Designing a minibinder for a plant phosphatase

An exposed strand edge poses two chemical problems at once: its backbone needs hydrogen-bond partners, and the oily side chains around it need cover from water. The target here, a sequence from the 2-deoxyglucose-6-phosphate phosphatase of Pentapetalae, offers such an edge, flanked by helices and loops. Every structure and binding verdict below comes from computation rather than experiment.

Target sequence: MSVERTLKKLVSGVILDLDGTLLNTDGIVSEILKVFLVKYGKQWDGREAPHIVGKTPTEAAAAVVEDYGLPLSTDEFLSQFYPMLSDQWRNIKAVPGANRLINHLRGHGVPMALASNSSRSNIEAKIFHHAGWKESFSAIVGGDEVKAGKPSPEIFLEAAKRLNMDPSSFLVIEDSM

Starting binder, 71 residues: MSSFFTIHLKKPNENFGYLILLFIIEYIELEEKDKKSVTLDFSDLPDDATDEEVKEWYEKNKKNFKYKKKQ

This is the structural model for those sequences.
């Protein structure tokens, strides 16, 4: 019996997170932080960088400024760091196995949606160079398209609605906390 | 009704897509209806594992997956 018959019968669709699930966003954040710190005569000390885009921008920025003794306010750090990071959205590498997952789900006829706290325009920039990804997602929902982002269920409910599917019969896949 | 089942990935590798597919097939048949999520930890699955090795790993480890119950 083929996998696609079982999945189609019982699972209406899969909703995928982007950063940390399909894209190695922490990797690009670390690369840009290393470059940024050189500007201020500091070295990245090999510790895992705070997840700057995963928490409030102010909280992550404050931790970096304090940890590295930067001569910047939190707001000054963000105004300098964020453009450097956003210039690299198109260069974020896929997490190992992300392409295989997308290909498996597409090949088995499983409807897919992408749901991310990133804005819709940032999502599109992040996936632009990943061949076949945009076409594989029947719906893409950004954080700016809902009233409350994750951990609120609203973004997943919106994705299910756009897939025209019953929320009770779909799966969410996201990175561990 | 907004009850989702969530698969949380820890340390995904080259094989996480195939393993998720194996899990989904079995989750559907096992009817884990009182659970809201599971964590799939890939830390000890080699990146170069064959599909047969991934399936063997899955069978060996599936009873140790960590589930959370609905509240």
């Amino acid at each position: 019996m083929s996998v696609e018959r079982t999945l189609k019968k019982l699972v209406s669709g899969v909703i995928l997170d982007l950063d940390g699930t399909l894209l190695n966003t922490d990797g690009i954040v670390s690369e840009i932080l290393k470059v940024f710190l050189v500007k201020y005569g500091k070295q990245w000390d090999g510790r895992e960088a705070p997840h700057i885009v995963g928490k409030t921008p102010t909280e992550a920025a404050a931790a970096v400024v304090e940890d590295y003794g930067l001569p910047l306010s939190t707001d000054e750090f963000l105004s300098q760091f964020y453009p450097m990071l956003s210039d690299q959205w198109r260069n974020i590498k896929a997490v190992p196995g992300a392409n295989r997952l997308i290909n498996h789900l597409r090949g088995h006829g499983v409807p897919m949606a992408l749901a991310s706290n990133s804005s819709r325009s940032n999502i599109e920039a992040k996936i632009f160079h990943h061949a076949g990804w945009k076409e594989s997602f029947s719906a893409i929902v950004g954080g700016d398209e809902v009233k409350a982002g994750k951990p609120s269920p609203e973004i997943f409910l919106e994705a299910a609605k756009r897939l025209n599917m019953d929320p009770s019969s779909f799966l969410v896949i996201e990175d561990s906390m | 009704m907004s009850s989702f089942f969530t698969i949380h990935l820890k340390k995904p590798n080259e094989n996480f897509g195939y393993l998720i597919l194996l899990f989904i097939i079995e989750y559907i048949e096992l009817e884990e209806k009182d659970k809201k999520s599971v964590t799939l930890d890939f830390s000890d699955l080699p990146d170069d594992a064959t599909d047969e090795e991934v399936k063997e790993w899955y069978e060996k480890n599936k009873k140790n997956f960590k589930y959370k119950k609905k509240q």

The binder pairs its strand, from Phe5 to Leu9, with target residues 171 to 176. Binder Phe4 lies against a hydrophobic patch around target Phe156, and the binder's first helix runs from target Pro96 toward Leu7. Each round mutates the baseline, meaning the best design so far.

Round 1. Is the Ile25Leu variant a stronger or weaker binder than the baseline?

Prediction: weaker. This helix residue trades contact with target Val3 for target Thr6, while binder Tyr18 and Ile20 lose target His104 and Ile173, respectively. Moving the side chain's branch point may change how the helix sits.

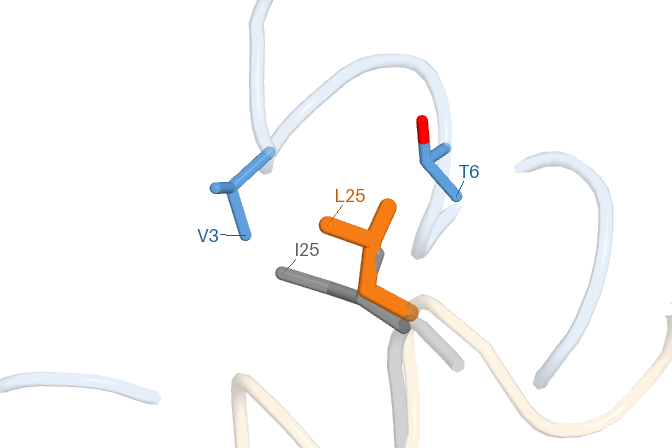
Ile25Leu near target Val3 and Thr6, with the old side chain gray, the new one orange and target residues blue. Only one of the repeated predictions is pictured each time, with dashes for its possible hydrogen bonds; the text counts only contacts that most of the models share.

Round 2. Would combining Phe5Tyr, Glu14Phe, Tyr18His and Leu21Ile hurt the binder's grip?

Prediction: yes, it would weaken binding. The new Phe14 ring spreads across target Thr21, Val95, Gly97, Ala98 and Leu101, but the binder shifts. Its Phe16 loses target Pro96 and Gly97, and its residue 21 leaves target Val3, His104 and His108 for Ile173. The two rings may compete for one surface, though no single mutation can be blamed.

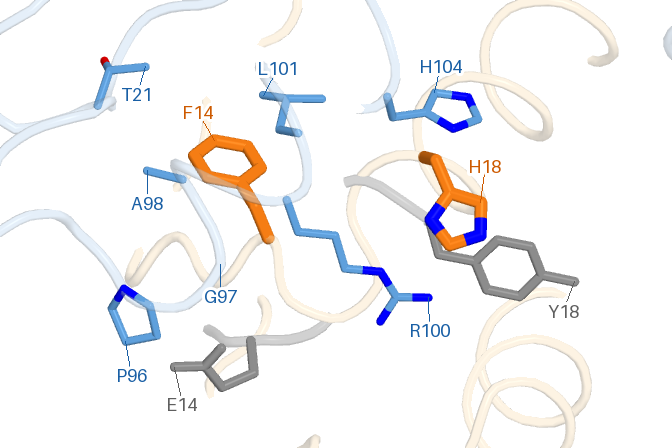
Glu14Phe and Tyr18His near target Pro96, Arg100 and His104, with the old binder laid onto the new pose.

Round 3. Would swapping the baseline for the Ser2Ala, Asn13His, Glu14Val and Phe16Val variant improve our hit?

Prediction: no, a setback. Binder Phe16 covers target Pro96, Gly97, Ala98 and Leu101, whereas valine reaches only Gly97. Binder Val14 still meets target Pro96 but lacks glutamate's charge. These effects cannot be separated here.

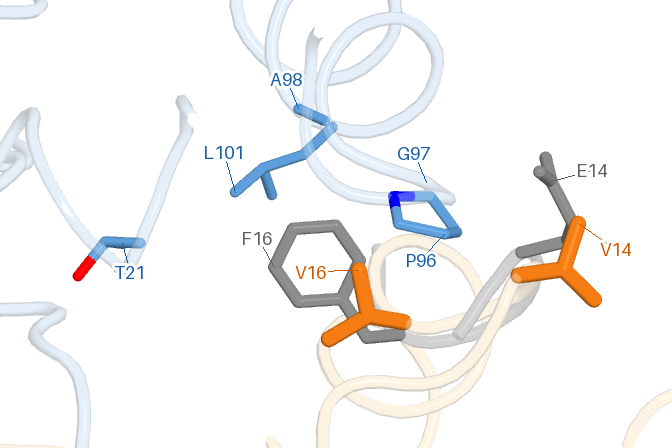
Phe16Val and Glu14Val beside target Pro96, Gly97, Ala98 and Leu101.

Round 4. What's the binding verdict on Phe5Val?

Prediction: unfavorable, with weaker binding. This strand residue still touches target Leu171 and pairs with Val172, even adding a backbone hydrogen bond to Phe170. Valine suits strands, but it probably covers less oily surface than the ring. Binder Ile20 also loses target Ile173.

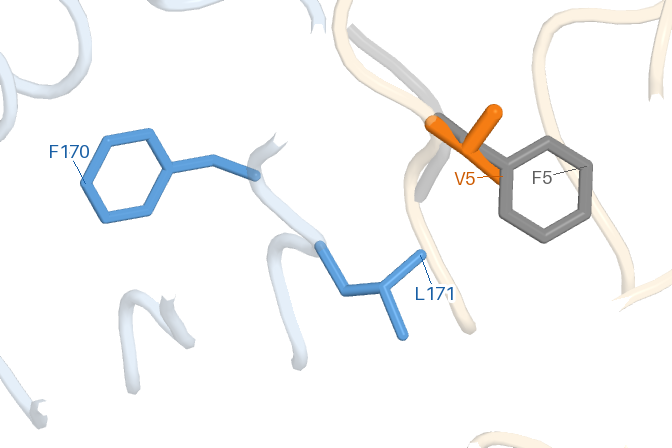
Phe5Val beside target Phe170 and Leu171.

Round 5. True or false: Glu14Ile would cost the binder some of its binding.

Prediction: true, binding weakens. This loop residue gives up contact with target Pro96 and makes a backbone hydrogen bond to Arg100, while binder Phe16 also leaves Pro96. Removing a negative charge near the target's arginine may contribute.

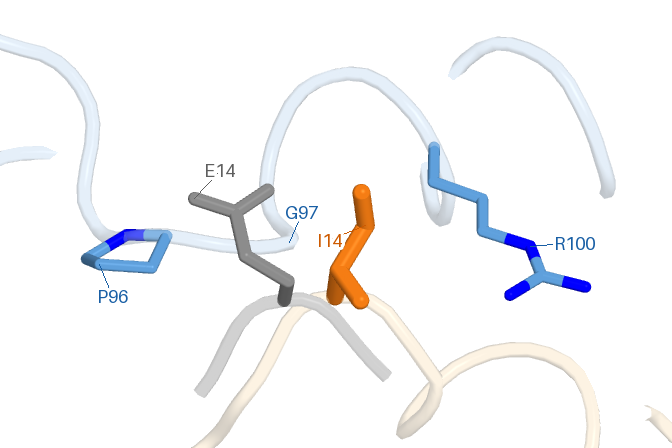
Glu14Ile near target Pro96, Gly97 and Arg100.

Round 6. Could you help check whether the version with Leu9Val, Lys10Glu, Phe16Tyr and Ile25Pro binds better than the baseline?

Prediction: no, they're on par, so the baseline stays. Binder Tyr16 keeps the ring's contacts, adds target Val95 and hydrogen-bonds to the backbone of target Thr21. Meanwhile, binder Val9 loses the backbone bond to target Ser176 and contact with Ile173, and binder Pro25 only grazes the target. Gains and losses may cancel.

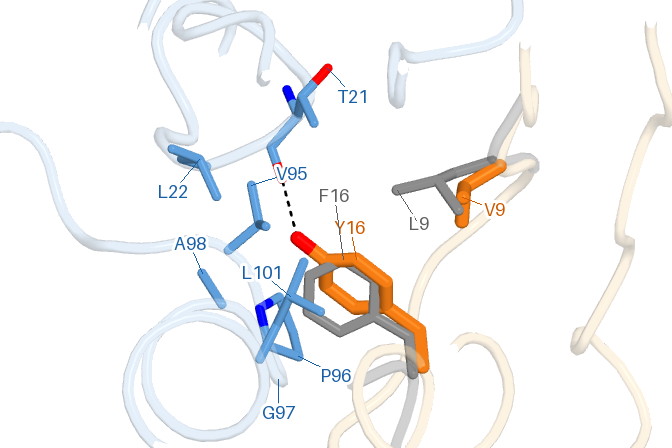
Phe16Tyr and Leu9Val with target Thr21, Val95, Pro96 and Leu101.

Round 7. Is the His8Lys, Asn13Ile, Ile24Val and Ile28Met variant a stronger or weaker binder than the baseline?

Prediction: much weaker. The variant cannot be placed reliably on the target, so its contacts are unknown. In the baseline, binder Ile24 and Ile28 together cover target Leu7, Leu10, Val11 and Leu171, and binder His8 rests on target Glu174 and Ser176. Disturbing either area could matter.

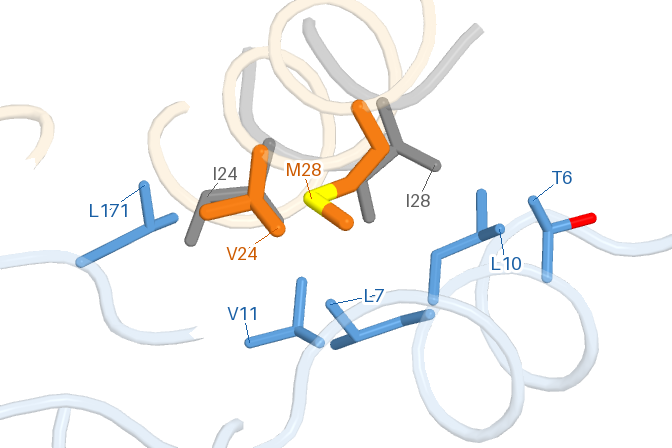
Ile24Val and Ile28Met with target Leu7, Leu10, Val11 and Leu171.

Round 8. Would Pro12Val hurt the binder's grip on the target?

Prediction: yes, it would weaken binding. Both side chains touch target Val95, and elsewhere binder Phe4 gains target Pro167 while binder Ile20 loses target Ile173. Proline restricts the backbone, so it may help shape the loop between the binder's strand and helix.

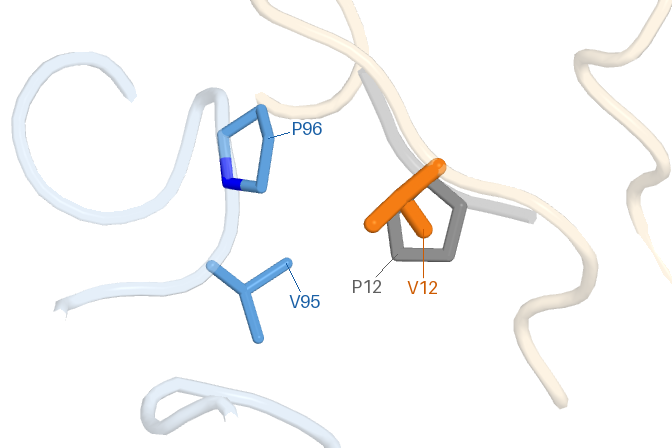
Pro12Val beside target Val95 and Pro96.

Round 9. Would swapping the baseline for the Tyr27Leu variant improve our hit?

Prediction: no, a setback. Either side chain at this helix position only brushes target Leu171, so the contacts do not explain the result.

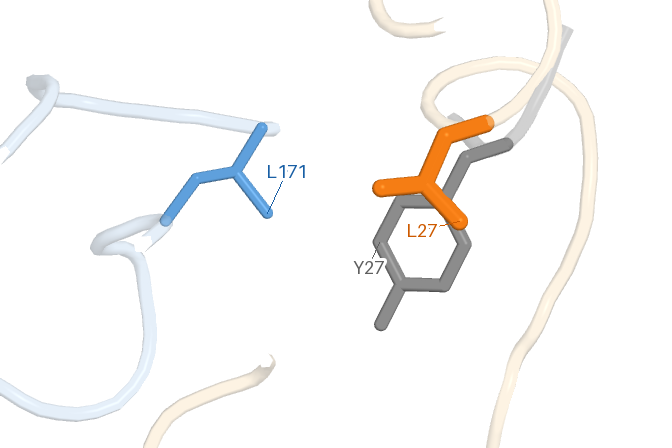
Tyr27Leu near target Leu171.

Round 10. What's the binding verdict on Phe16Met?

Prediction: favorable, with stronger binding, and Met16 joins the baseline. Of the ring's partners on the target, methionine keeps only Gly97, and binder Phe4, His8 and Ile20 shed contacts too. A flexible side chain might fit against the target loop with less strain, but the contacts themselves do not account for the gain.

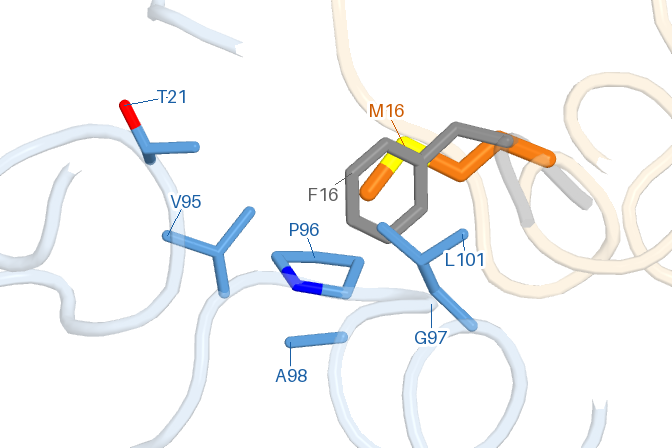
Phe16Met beside target Pro96, Gly97, Ala98 and Leu101.

Round 11. True or false: Glu14Lys, Gly17Ile, Leu21Phe and Glu29Ala together would cost some binding.

Prediction: true, some binding is lost. Binder Ile17 reaches target Arg100, Leu101 and His104, but binder Phe21 leaves target His104 and His108 for Leu7. Binder Lys14 puts a positive charge near target Arg100, which bonds to its backbone and loses binder Asn15. Crowding and repulsion are both plausible. Binder residue 29 has no lasting contact either way.

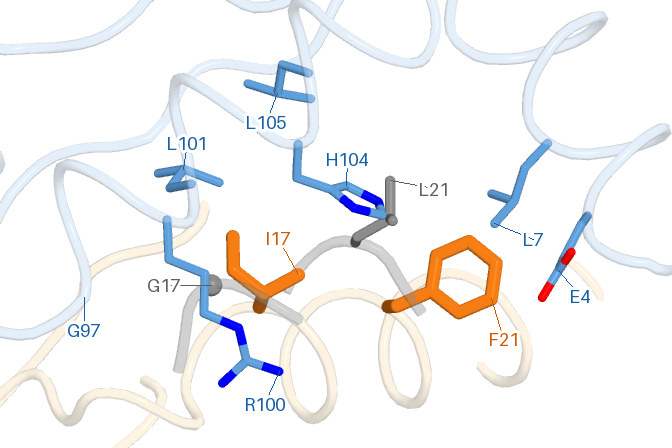
Leu21Phe and Gly17Ile near target Leu7, Arg100, Leu101 and His104.

Round 12. A second opinion, please: is the Gly17Thr version a better binder than the baseline?

Prediction: no, they're on par, and glycine stays. Threonine settles against target Arg100, Leu101 and His104, which glycine hardly reaches, and hydrogen-bonds to the Leu101 backbone. However, binder Ile7, Tyr18 and Ile20 lose target Ile173, His104 and Leu101, respectively. Filling this gap seems to come at the expense of other packing.

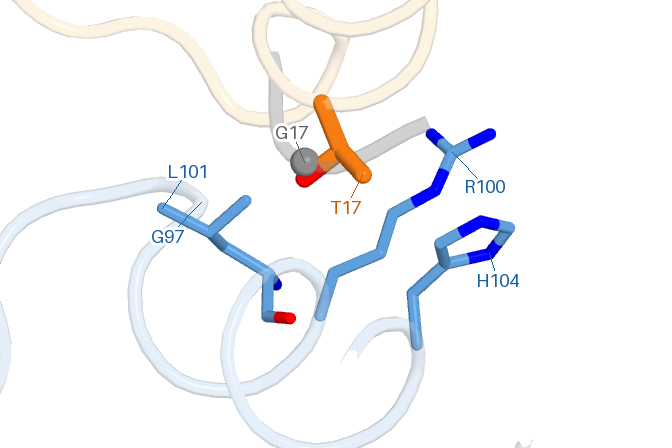
Gly17Thr beside target Arg100, Leu101 and His104.

Round 13. Is the variant with Glu14Lys alone a stronger or weaker binder than the baseline?

Prediction: much weaker. Glutamate rests on target Pro96, whereas lysine only skims Pro96, Gly97 and Arg100. Repulsion from that arginine is a reasonable inference, although the glutamate shows no salt bridge to it. A preference for negative charge also fits the poorer predictions for variants with isoleucine, valine or phenylalanine here.

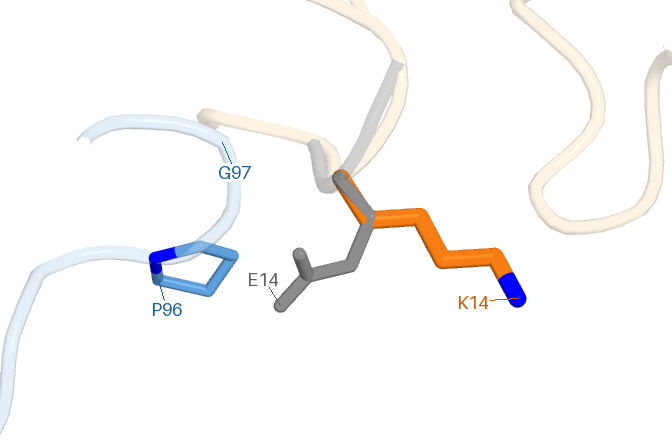
Glu14Lys near target Pro96 and Gly97.

Round 14. Would Leu21Glu hurt the binder's grip on the target?

Prediction: no, binding should hold steady. Leucine lies against target His104 and His108, and glutamate hydrogen-bonds to both. Histidine offers a flat face as well as polar nitrogens, which may be why either partner serves. The baseline keeps leucine.

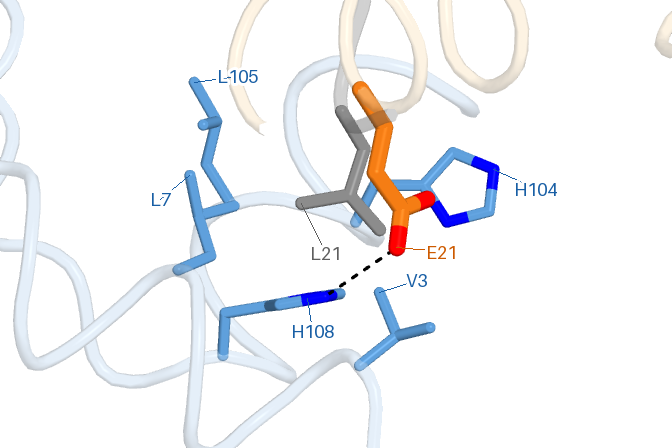
Leu21Glu beside target His104 and His108.

Round 15. Would swapping the baseline for the Phe4Arg, Leu9Lys, Met16Phe and Glu32Gln variant improve our hit?

Prediction: no, a large setback. Binder Arg4 brings charge into the hydrophobic patch and loses target Ile15, Leu157 and Pro167. Binder Lys9 keeps its strand pairing but turns from target Ile173 toward Gly20 and Thr21. Charge on oily surfaces is probably costly, though Met16Phe also undoes an earlier gain. Binder residue 32 makes no persistent contact.

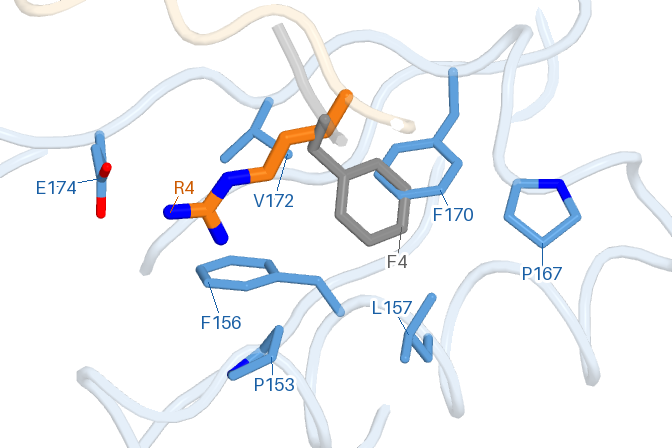
Phe4Arg among target Phe156, Leu157, Pro167, Phe170 and Val172.

Round 16. What's the binding verdict on Ile7Thr?

Prediction: unfavorable, with much weaker binding. The backbone bonds to target Val172 and Glu174 survive, but contact with Ile173 goes. That contact also vanishes in rounds 12 and 14 at no net cost, so the likelier problem is a smaller, polar side chain in the middle of the paired strand.

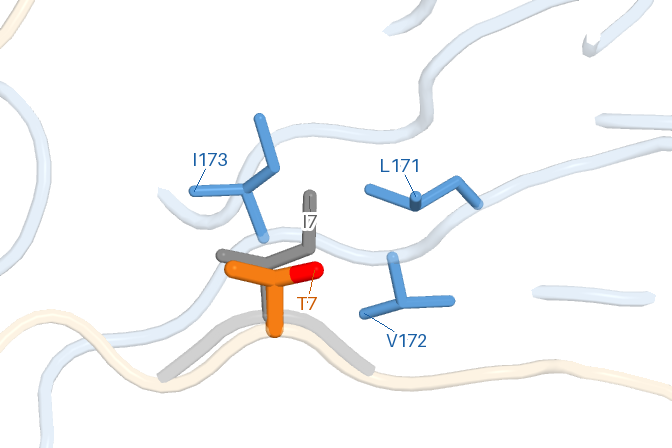
Ile7Thr beside target Leu171, Val172 and Ile173.

Round 17. True or false: Ser3Asp, Phe4Tyr, Gly17Ala and Ile25Gln together would cost some binding.

Prediction: false; the variant gains binding and becomes the baseline. Binder Tyr4 keeps a ring on the hydrophobic patch, exchanging target Ile15 and Pro167 for Pro153. Binder Ala17 sets a methyl group against target Arg100 and Leu101, and alanine generally steadies a helix better than glycine. Binder Gln25 only brushes the target, and binder Asp3 has no stable contact. The credit belongs to the group, since none is tested alone.

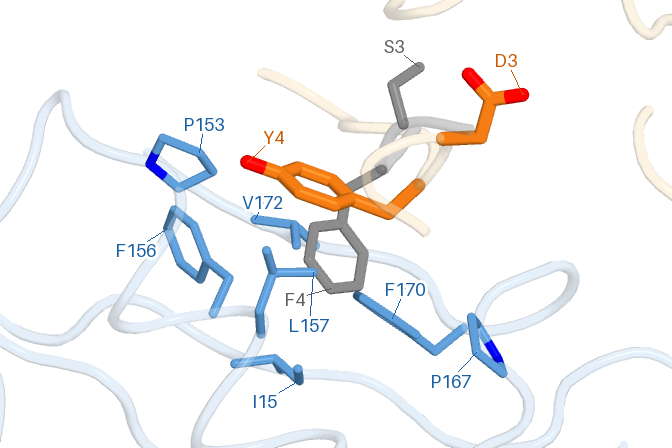
Phe4Tyr and Ser3Asp near target Pro153, Phe156, Leu157, Phe170 and Val172.

This design is the best overall, carrying Ser3Asp, Phe4Tyr, Phe16Met, Gly17Ala and Ile25Gln. It is predicted to bind far better than the start, with a confidently modelled interface.

Final binder: MSDYFTIHLKKPNENMAYLILLFIQEYIELEEKDKKSVTLDFSDLPDDATDEEVKEWYEKNKKNFKYKKKQ

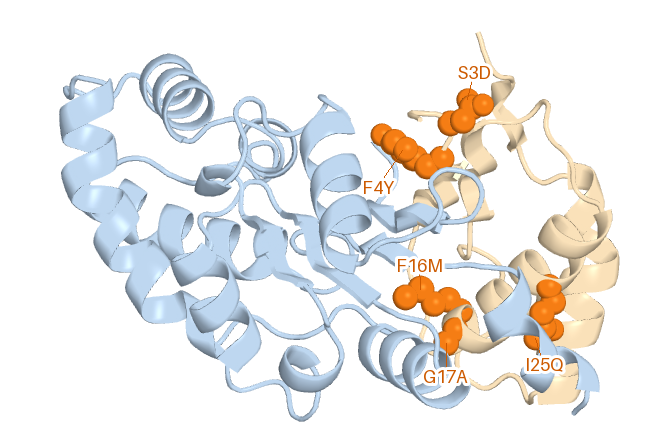
The final complex, with the target pale blue, the binder pale orange and side chains that differ from the start as orange spheres.

What does this target want from a binder? The predictions favor a strand whose residues 5, 7 and 9 pair with the backbone of target Val172, Glu174 and Ser176. Pairing alone seems insufficient: the favored binder side chains are phenylalanine at 5, isoleucine at 7 and, less certainly, leucine at 9, with an aromatic ring at 4 for the patch around target Phe156. In the binder's loop, they favor Pro12 and Glu14, against target Val95 and Pro96.

Along the binder's helix, the predictions favor methionine over phenylalanine at 16, and the best design has a small alanine at 17. Its isoleucines at 20, 24 and 28 cover target Leu101, Leu7, Leu171, Leu10 and Val11, though none is tested alone. Binder position 21 accepts leucine or glutamate, and tyrosine is preferred to leucine at 27. The changes the predictions most discourage are a positive charge at 14, a small polar residue at 7 and, on evidence from grouped mutations only, positive charges at 4 and 9.